# Fitting a minibinder to a Paenibacillus cell wall hydrolase

A helical tryptophan stands out in this site on a Paenibacillus cell wall-associated hydrolase, among other aromatic rings and several loops. The binder is an 89-residue helical miniprotein. Every structure and outcome here is computed, and none is measured.

Target sequence: MTHTSKKLWMGVCFTMTLAFGAGSLVIGPDTTHAASVSTADQIISTGSQFMGVRYQHGAPAGNTSSFDCSSFTQYVFGQNGIKLPRSSRQQSTVGTFVPRSQLQKGDLVFFYSPIHHVAIYMGDGKILHTFGKGGVTITDLNSGWWSSHYTTARRVL

Starting binder: QQQHDDDDDEADRREFERLLRDLMRVLSRNLGLSRRERRRLERLMRRAYRRRGLGRALEMMGEFAELAERDRSRATVAEIERRLRAAAA

In silico complex, binder last:
């Protein structure tokens, strides 16, 4: 009885979940918001797997042995189902504008005028990006240089 | 895709010179550069810009600003110069 119940429990749970998934799970008012938060966490998790990967200006799209700033964001978002164009300037035109005071995890942050750099906002004033010999790294957005050269942000989630 | 912005040489040069002034202010404040050291780093930075373009120059500027913020020693000045000489070669 006991060992048979464990097998039936696993199968029944899977079957019952599918039986109720067709319409009743749509009732939750926060399903869209929860998915967006989960996607942002997945994006940060994906990008963090590449800590220290070297910088290469003009790195080929899809290459994971090196990145430039926008090939990094393109790859990380692409792995999470969000297609971004290749360049940082092109990326700065997608999604919706976000005021700096309203930055959330997974927002794209752009620098210089005209735009020449992009990073991923991690929350807590931190950005995940690559720009030089340190490779993929975490930087304080509010540090003097990056804060002074902040241009805009976009939400694509 | 960034190639159109790189082809506007005069606008790029003006942006580079503006950013170079900002970088030298940061480096002088954090590292205590002499006037002679500042002029030498400016010349190397301009040479690196001419050889490598605006995009590569911006990458180095962000890196040097962060290095100078994290380590204010004379070793940081030497390291910045070493990287600039390599880029300007």
């Amino acid at each position: 009885m006991t060992h048979t119940s464990k097998k039936l429990w696993m199968g029944v749970c899977f079957t019952m979940t599918l039986a109720f998934g067709a319409g009743s799970l749509v009732i939750g008012p926060d399903t869209t918001h929860a998915a967006s938060v989960s996607t942002a966490d997945q994006i940060i998790s994906t990008g963090s797997q590449f800590m220290g990967v070297r910088y290469q200006h003009g790195a080929p799209a899809g290459n994971t042995s090196s990145f430039d700033c926008s090939s990094f964001t393109q790859y990380v978002f692409g792995q999470n189902g969000i297609k971004l164009p290749r360049s940082s300037r092109q990326q700065s035109t997608v999604g919706t504008f976000v005021p700096r005071s309203q930055l959330q995890k997974g927002d794209l942050v752009f620098f210089y005028s005209p735009i020449h750099h992009v990073a991923i906002y991690m929350g807590d004033g931190k950005i995940l990006h690559t720009f030089g010999k340190g490779g993929v790294t975490i930087t304080d957005l509010n540090s003097g240089w990056w804060s002074s050269h902040y241009t805009t942000a976009r939400r694509v989630l | 895709q960034q190639q159109h912005d790189d082809d506007d040489d005069e606008a790029d040069r003006r942006e580079f010179e503006r950013l170079l002034r900002d970088l030298m202010r940061v480096l002088s404040r954090n590292l205590g550069l002499s006037r002679r050291e500042r002029r030498r780093l400016e010349r190397l930075m301009r040479r690196a810009y001419r050889r490598r373009g605006l995009g590569r120059a911006l990458e180095m500027m962000g890196e040097f600003a962060e290095l100078a913020e994290r380590d204010r020693s004379r070793a940081t000045v030497a390291e910045i110069e070493r990287r600039l000489r390599a880029a300007a070669a």

Each candidate is compared with the parent, the best design so far. Changed residues always belong to the binder, and the residues they touch belong to the target.

## 1. E59S

Glu59, in helix 3, hydrogen-bonds to the target's Tyr55 and His57 and rests against Tyr55 and Phe131. Is E59S likely to gain or lose affinity?

It is predicted to gain, and becomes the parent. Serine gives up those hydrogen bonds but still touches Tyr55 and bonds to the Phe131 backbone, while binder Glu15 picks up target Pro114. A short polar side chain may let the helix settle more comfortably.

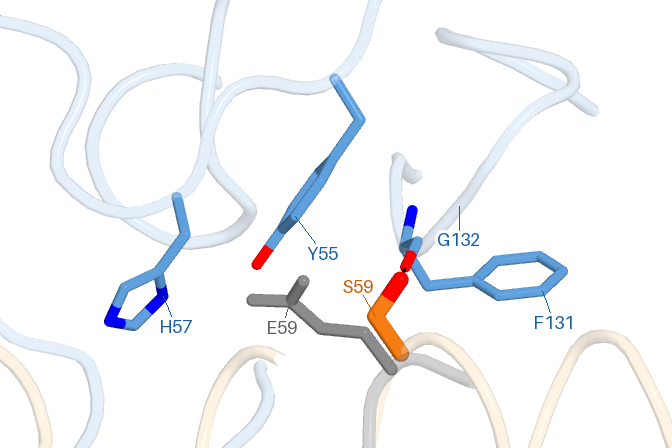
E59S beside Tyr55, His57 and Phe131, with the old side chain gray, the new one orange and target residues blue. Here and below, any dashes link polar atoms that lie close in one sampled model; the text goes by what most predictions agree on, which may be fewer bonds.

## 2. E15V and L19A

In helix 1, Glu15 touches Ser113 and Pro114 and bonds to the Ser113 backbone, while Leu19 lies against Tyr112 and His149. Is predicted binding better, worse or the same with E15V and L19A?

It is about the same, so the parent stays. Val15 keeps only Pro114, and Ala19 touches Trp145 instead. The lost contacts seem dispensable, or else the changes offset each other.

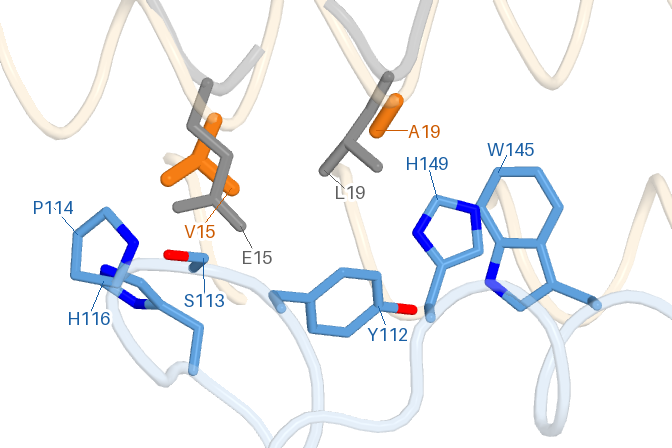
E15V and L19A near Tyr112, Ser113, Pro114, Trp145 and His149.

## 3. E63F

Glu63, in helix 3, lies along the loop of Phe131, Gly132 and Lys133, bonding to the Lys133 backbone. Where does E63F land relative to the parent?

It falls far below in predicted binding. Phenylalanine merely grazes Phe131, and its side chain cannot hydrogen-bond. Losing hold of this loop is a plausible cause.

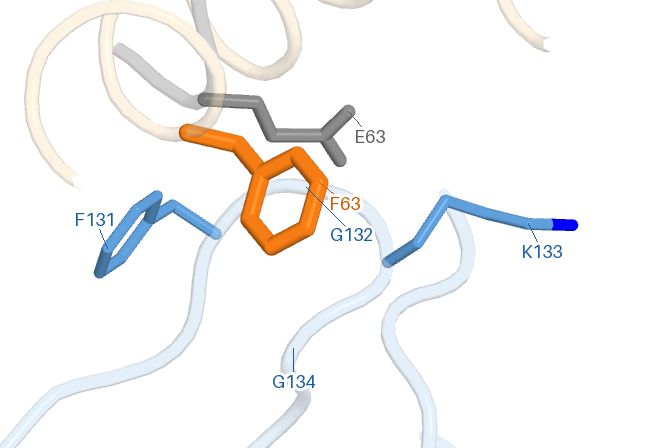
E63F beside Phe131, Gly132 and Lys133.

## 4. L19Y

Leu19 sits against the rings of Tyr112 and His149. Should L19Y raise or lower affinity?

Probably neither, according to the prediction, and the parent stays. Tyrosine keeps both partners and bonds to the Ser113 backbone. Binder Glu15 shifts its bond from that backbone to His116, and binder Glu66 trades packing with Phe131 for Trp146, so gains and losses may cancel.

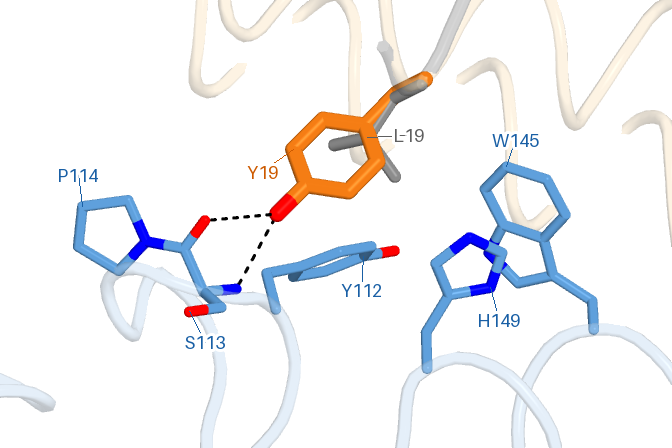
L19Y near Tyr112, Ser113 and His149.

## 5. D22E and E63R

Asp22, in helix 1, hydrogen-bonds to His149, and Glu63 holds the Lys133 loop. Do D22E and E63R together make binding better, worse or the same?

The predicted result is far worse. No reliable bound arrangement emerges, so new contacts cannot be described. A longer acid might fit His149 poorly, and arginine might repel Lys133, but this pair cannot separate those possibilities.

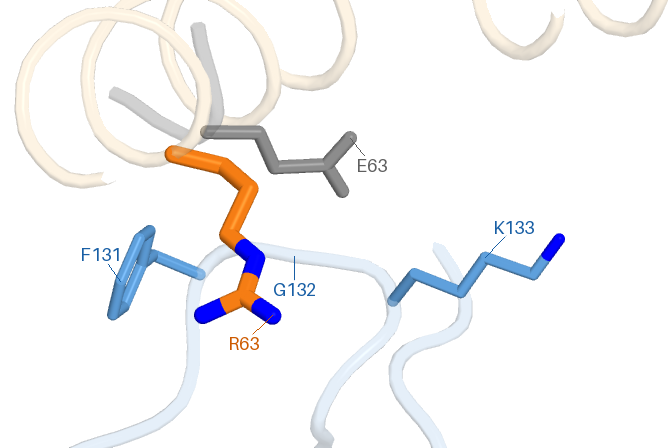
E63R with Phe131, Gly132 and Lys133.

## 6. D5S and E63D

Asp5, in helix 1, has no lasting target contact, whereas Glu63 touches Phe131, Gly132 and Lys133. Where do D5S and E63D place this candidate?

It is on par in predicted binding, and is not kept. Ser5 also makes no lasting contact. Asp63 retains Gly132 and the Lys133 backbone bond, suggesting that a shorter acid suffices.

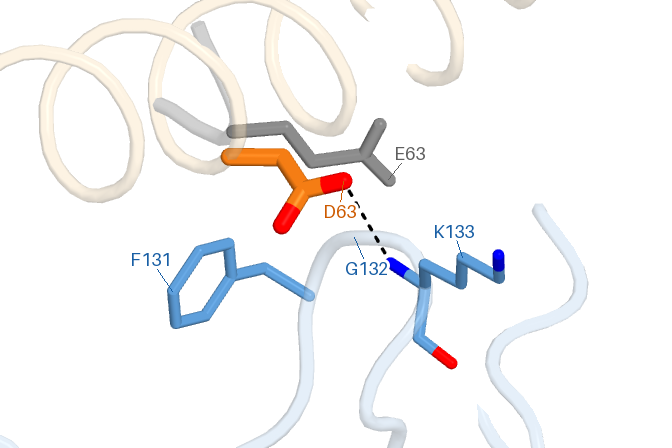
E63D beside Phe131, Gly132 and Lys133.

## 7. D5N and R83E

Asp5 has no regular partner, and Arg83, in helix 4, lies near the similarly charged Lys133. Are D5N and R83E likely to gain or lose affinity?

A gain is predicted, and both changes pass into the parent. Asn5 remains without a partner, Glu83 forms a salt bridge with Lys133, and binder Glu15 gains a bond to His116. Turning repulsion into attraction is a reasonable explanation, although neither change is tested alone.

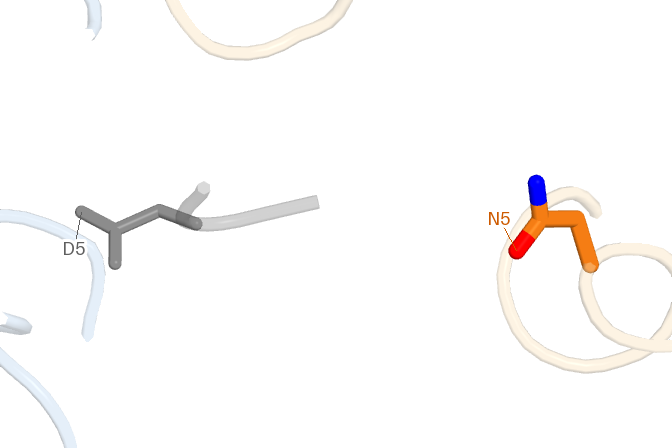
D5N, with the old binder laid onto the new pose and no target residue near enough to draw.

## 8. D22I and L54H

Asp22 touches Trp145 and bonds to His149, while Leu54, in helix 3, leans on His116. Is the candidate with D22I and L54H better, worse or the same?

Its predicted binding is far worse. Ile22 only brushes Trp145 and His149, and binder Glu63 loses Gly132. His54 keeps touching His116 and adds a hydrogen bond to it. The missing His149 bond is a suspect, but either change could be responsible.

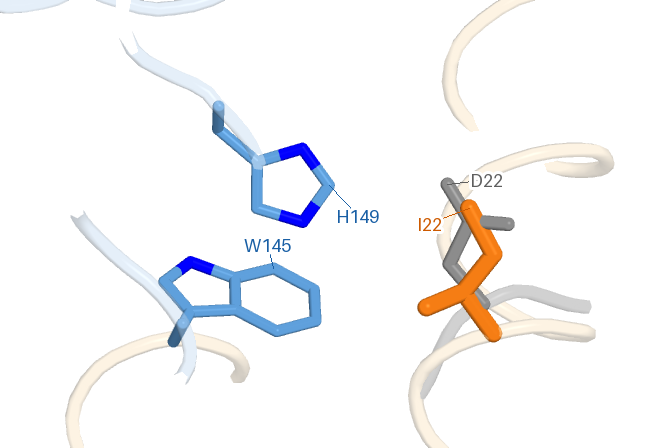
D22I near Trp145 and His149.

## 9. E63Y

Glu63 still lies along Phe131, Gly132 and Lys133, with its bond to the Lys133 backbone. Where does E63Y land?

It lands level in predicted binding, so the parent stays. Tyrosine loses the bond but covers the same loop residues. Binder Ser59 moves its backbone bond from Phe131 to Gly132, and binder Glu15 releases His116. Staying against the loop may be what separates tyrosine from phenylalanine, though their parents also differ.

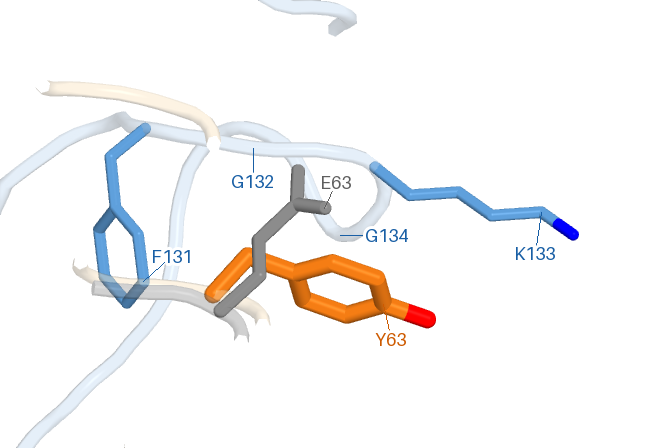
E63Y beside Phe131, Gly132 and Lys133.

## 10. E15H and L54T

Glu15 touches Pro114 and bonds to His116, which Leu54 also contacts. Should E15H and L54T raise or lower affinity?

Affinity is expected to hold, and neither change is kept. His15 spreads across Tyr112, Ser113, Pro114 and His116 and bonds to the Ser113 backbone. Thr54 hardly reaches His116, and binder Leu19 loses His149, perhaps cancelling any benefit.

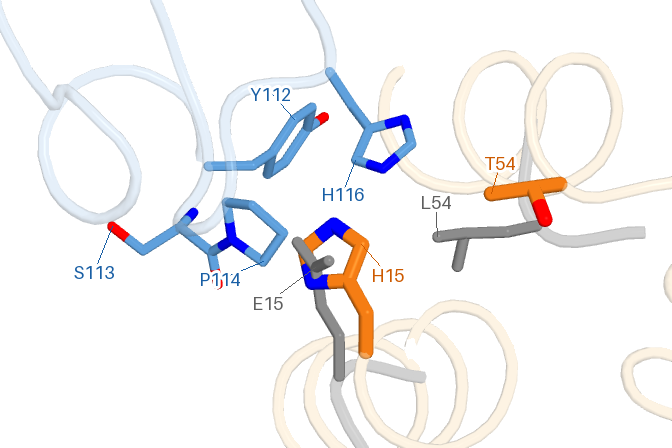
E15H and L54T around Tyr112, Ser113, Pro114 and His116.

## 11. E63R

Glu63 lines the Phe131 to Lys133 loop and bonds to its backbone. Is E63R alone better, worse or the same?

Binding is predicted to be worse. Arginine touches only Lys133, bringing positive charges together, and the backbone bond disappears. Binder Glu15 also loses its His116 bond. Repulsion and a looser hold on the loop probably both contribute.

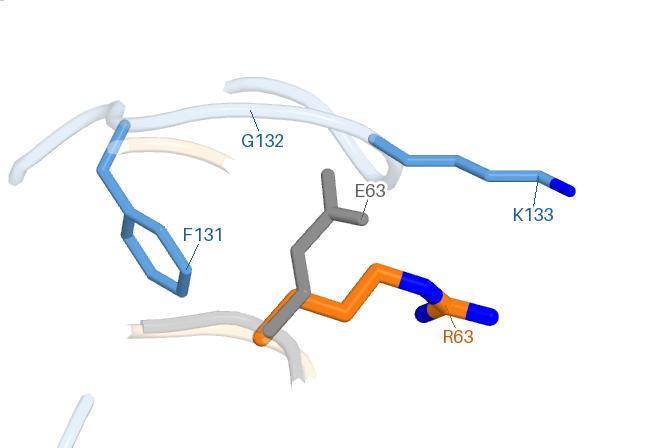
E63R near Phe131, Gly132 and Lys133.

## 12. E15Q

Glu15 rests on Pro114 and hydrogen-bonds to His116. Where does E15Q land relative to the parent?

It comes out above in predicted binding and becomes the parent. Glutamine keeps these contacts and adds bonds to the backbones of Ser113 and Pro114. Its amide can donate hydrogen bonds to backbone carbonyls, as a charged glutamate cannot, while retaining the reach to bond with His116.

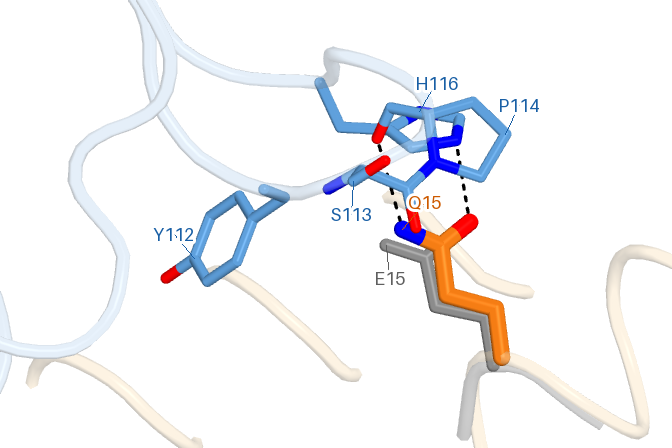
E15Q beside Ser113, Pro114 and His116.

## 13. R18K

Arg18, in helix 1, hydrogen-bonds to the Ser113 backbone. Is R18K likely to gain or lose affinity?

Neither is predicted, and arginine stays. Lysine keeps the charge but finds no stable contact, suggesting that the arginine's bond adds little.

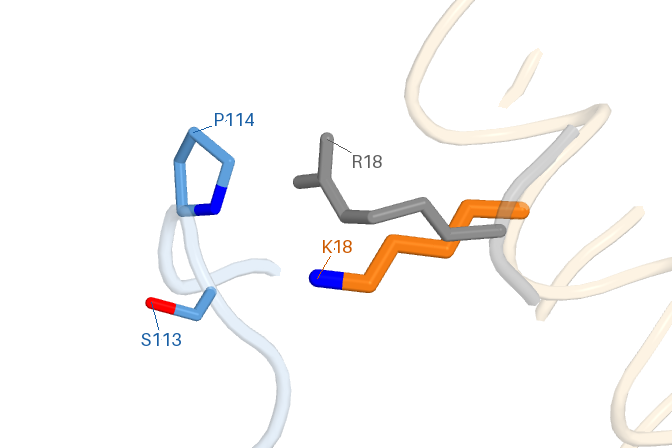
R18K near Ser113 and Pro114.

## 14. R18Y

Arg18 reaches the Ser113 backbone with a positively charged side chain. Is R18Y better, worse or the same?

Predicted binding is about the same, and the parent stands. Tyrosine has no lasting contact either, so even the charge appears optional.

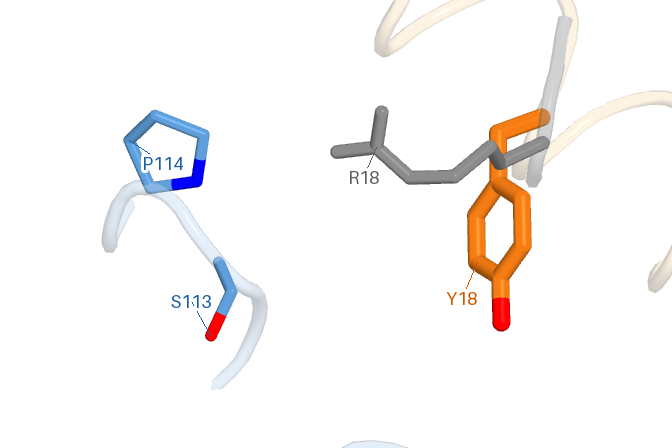
R18Y near Ser113 and Pro114.

## 15. E63D

In the current parent, Glu63 touches only Lys133. Where does E63D land?

It is on par in the prediction, and is not kept. Aspartate touches Gly132 and Lys133 and bonds to the Lys133 backbone, while binder Ser59 loses Tyr55. Again, either acid seems to serve.

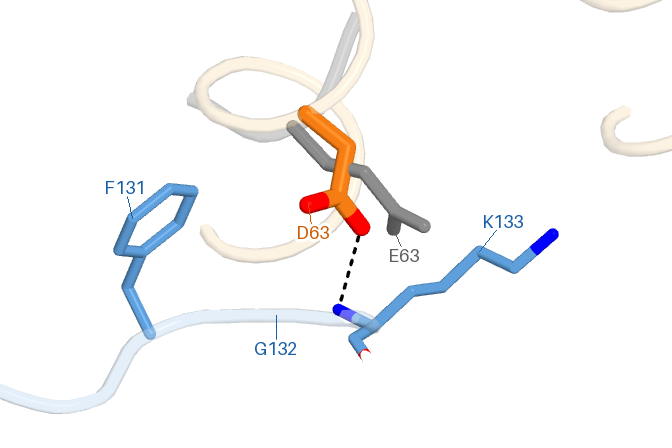
E63D with Phe131, Gly132 and Lys133.

## 16. L19F

Leu19 still rests against Tyr112 and His149. Should L19F raise or lower affinity?

A large loss is predicted. Phenylalanine keeps both partners, although binder Gln15 loses its bond to the Pro114 backbone. The contacts do not explain so large a drop, and bulk alone is unconvincing because tyrosine is tolerated in an earlier parent.

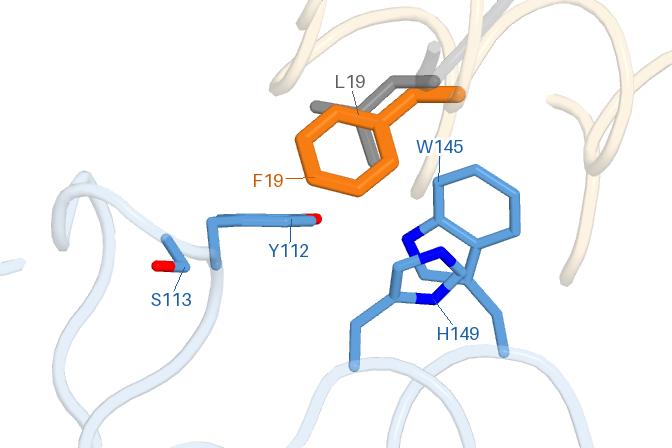
L19F near Tyr112, Ser113 and His149.

## 17. L54T and L58Y

In helix 3, Leu54 touches His116, and Leu58 touches Tyr112 and His116. Do L54T and L58Y make binding better, worse or the same?

It is predicted to stay about the same, so the leucines remain. Both new residues keep the old partners. Binder Asp12 gains a bond to His116, while binder Gln15 loses its own and settles against Tyr112 and Ser113. This patch seems to accept alternative arrangements.

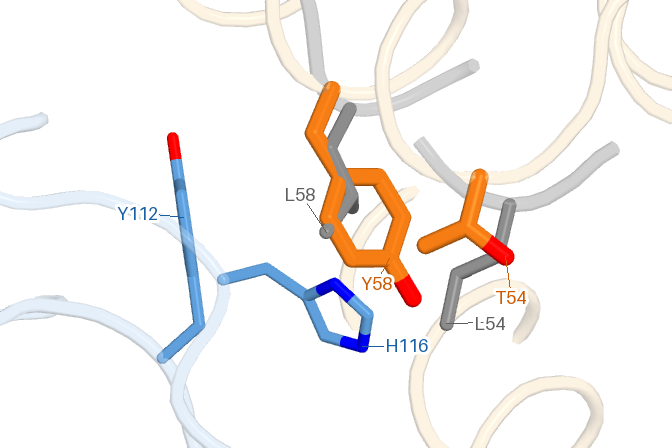
L54T and L58Y beside Tyr112 and His116.

## 18. L23F and A65T

Leu23, in helix 1, and Ala65, in helix 3, both sit against Trp145. Where do L23F and A65T place this candidate?

It falls below the parent in predicted binding. Both larger residues still touch Trp145, but binder Asp22 loses that ring and binder Ser59 loses Tyr55. Crowding may shift the binder, though neither change can be singled out.

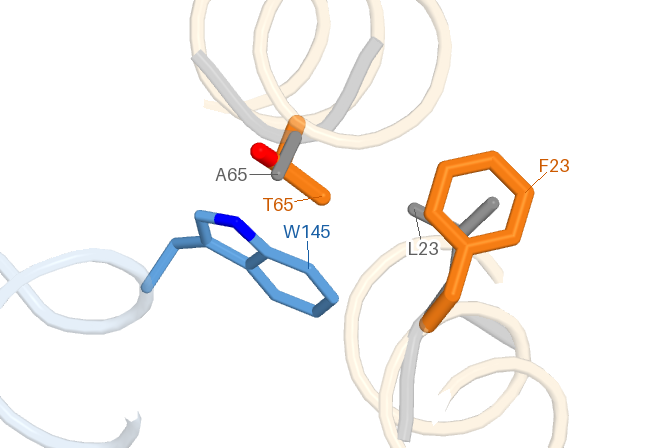
L23F and A65T around Trp145.

## What the predictions favor

The best design is candidate 12, carrying D5N, E15Q, E59S and R83E. Its interface is modelled with confidence, and its predicted binding is far better than the starting binder's.

Final binder: QQQHNDDDDEADRRQFERLLRDLMRVLSRNLGLSRRERRRLERLMRRAYRRRGLGRALSMMGEFAELAERDRSRATVAEIERELRAAAA

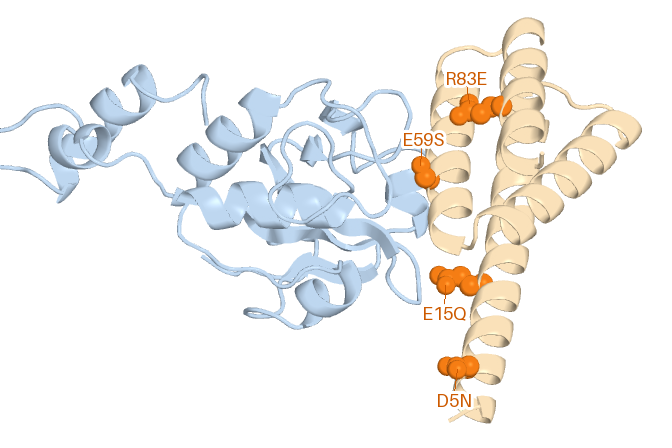
The final complex, with the target pale blue, the binder pale orange and side chains that differ from the start as orange spheres.

The predictions favor a snug setting for the target's Trp145, supplied by binder Leu23, Met61 and Ala65, with Asp22 alongside bonding to target His149. Binder leucines 19, 54 and 58 cover target Tyr112, His116 and His149. Binder Glu66 bonds to target Thr139 and Trp146, and binder Glu69 to the Trp145 backbone, though neither is varied.

The target's loops favor well-placed polar groups: glutamine at binder position 15 for the Ser113 and Pro114 backbone, and a small serine at 59 for the Phe131 backbone. Target Lys133 appears to suit acidic neighbors, forming salt bridges with binder Glu79 and Glu83. Binder position 63 accepts glutamate, aspartate or tyrosine, and position 18 is forgiving.

The predictions argue against arginine or phenylalanine at binder position 63 and phenylalanine at 19. Replacing Asp22 or enlarging the side chains around Trp145 also looks risky, although that evidence comes only from paired changes.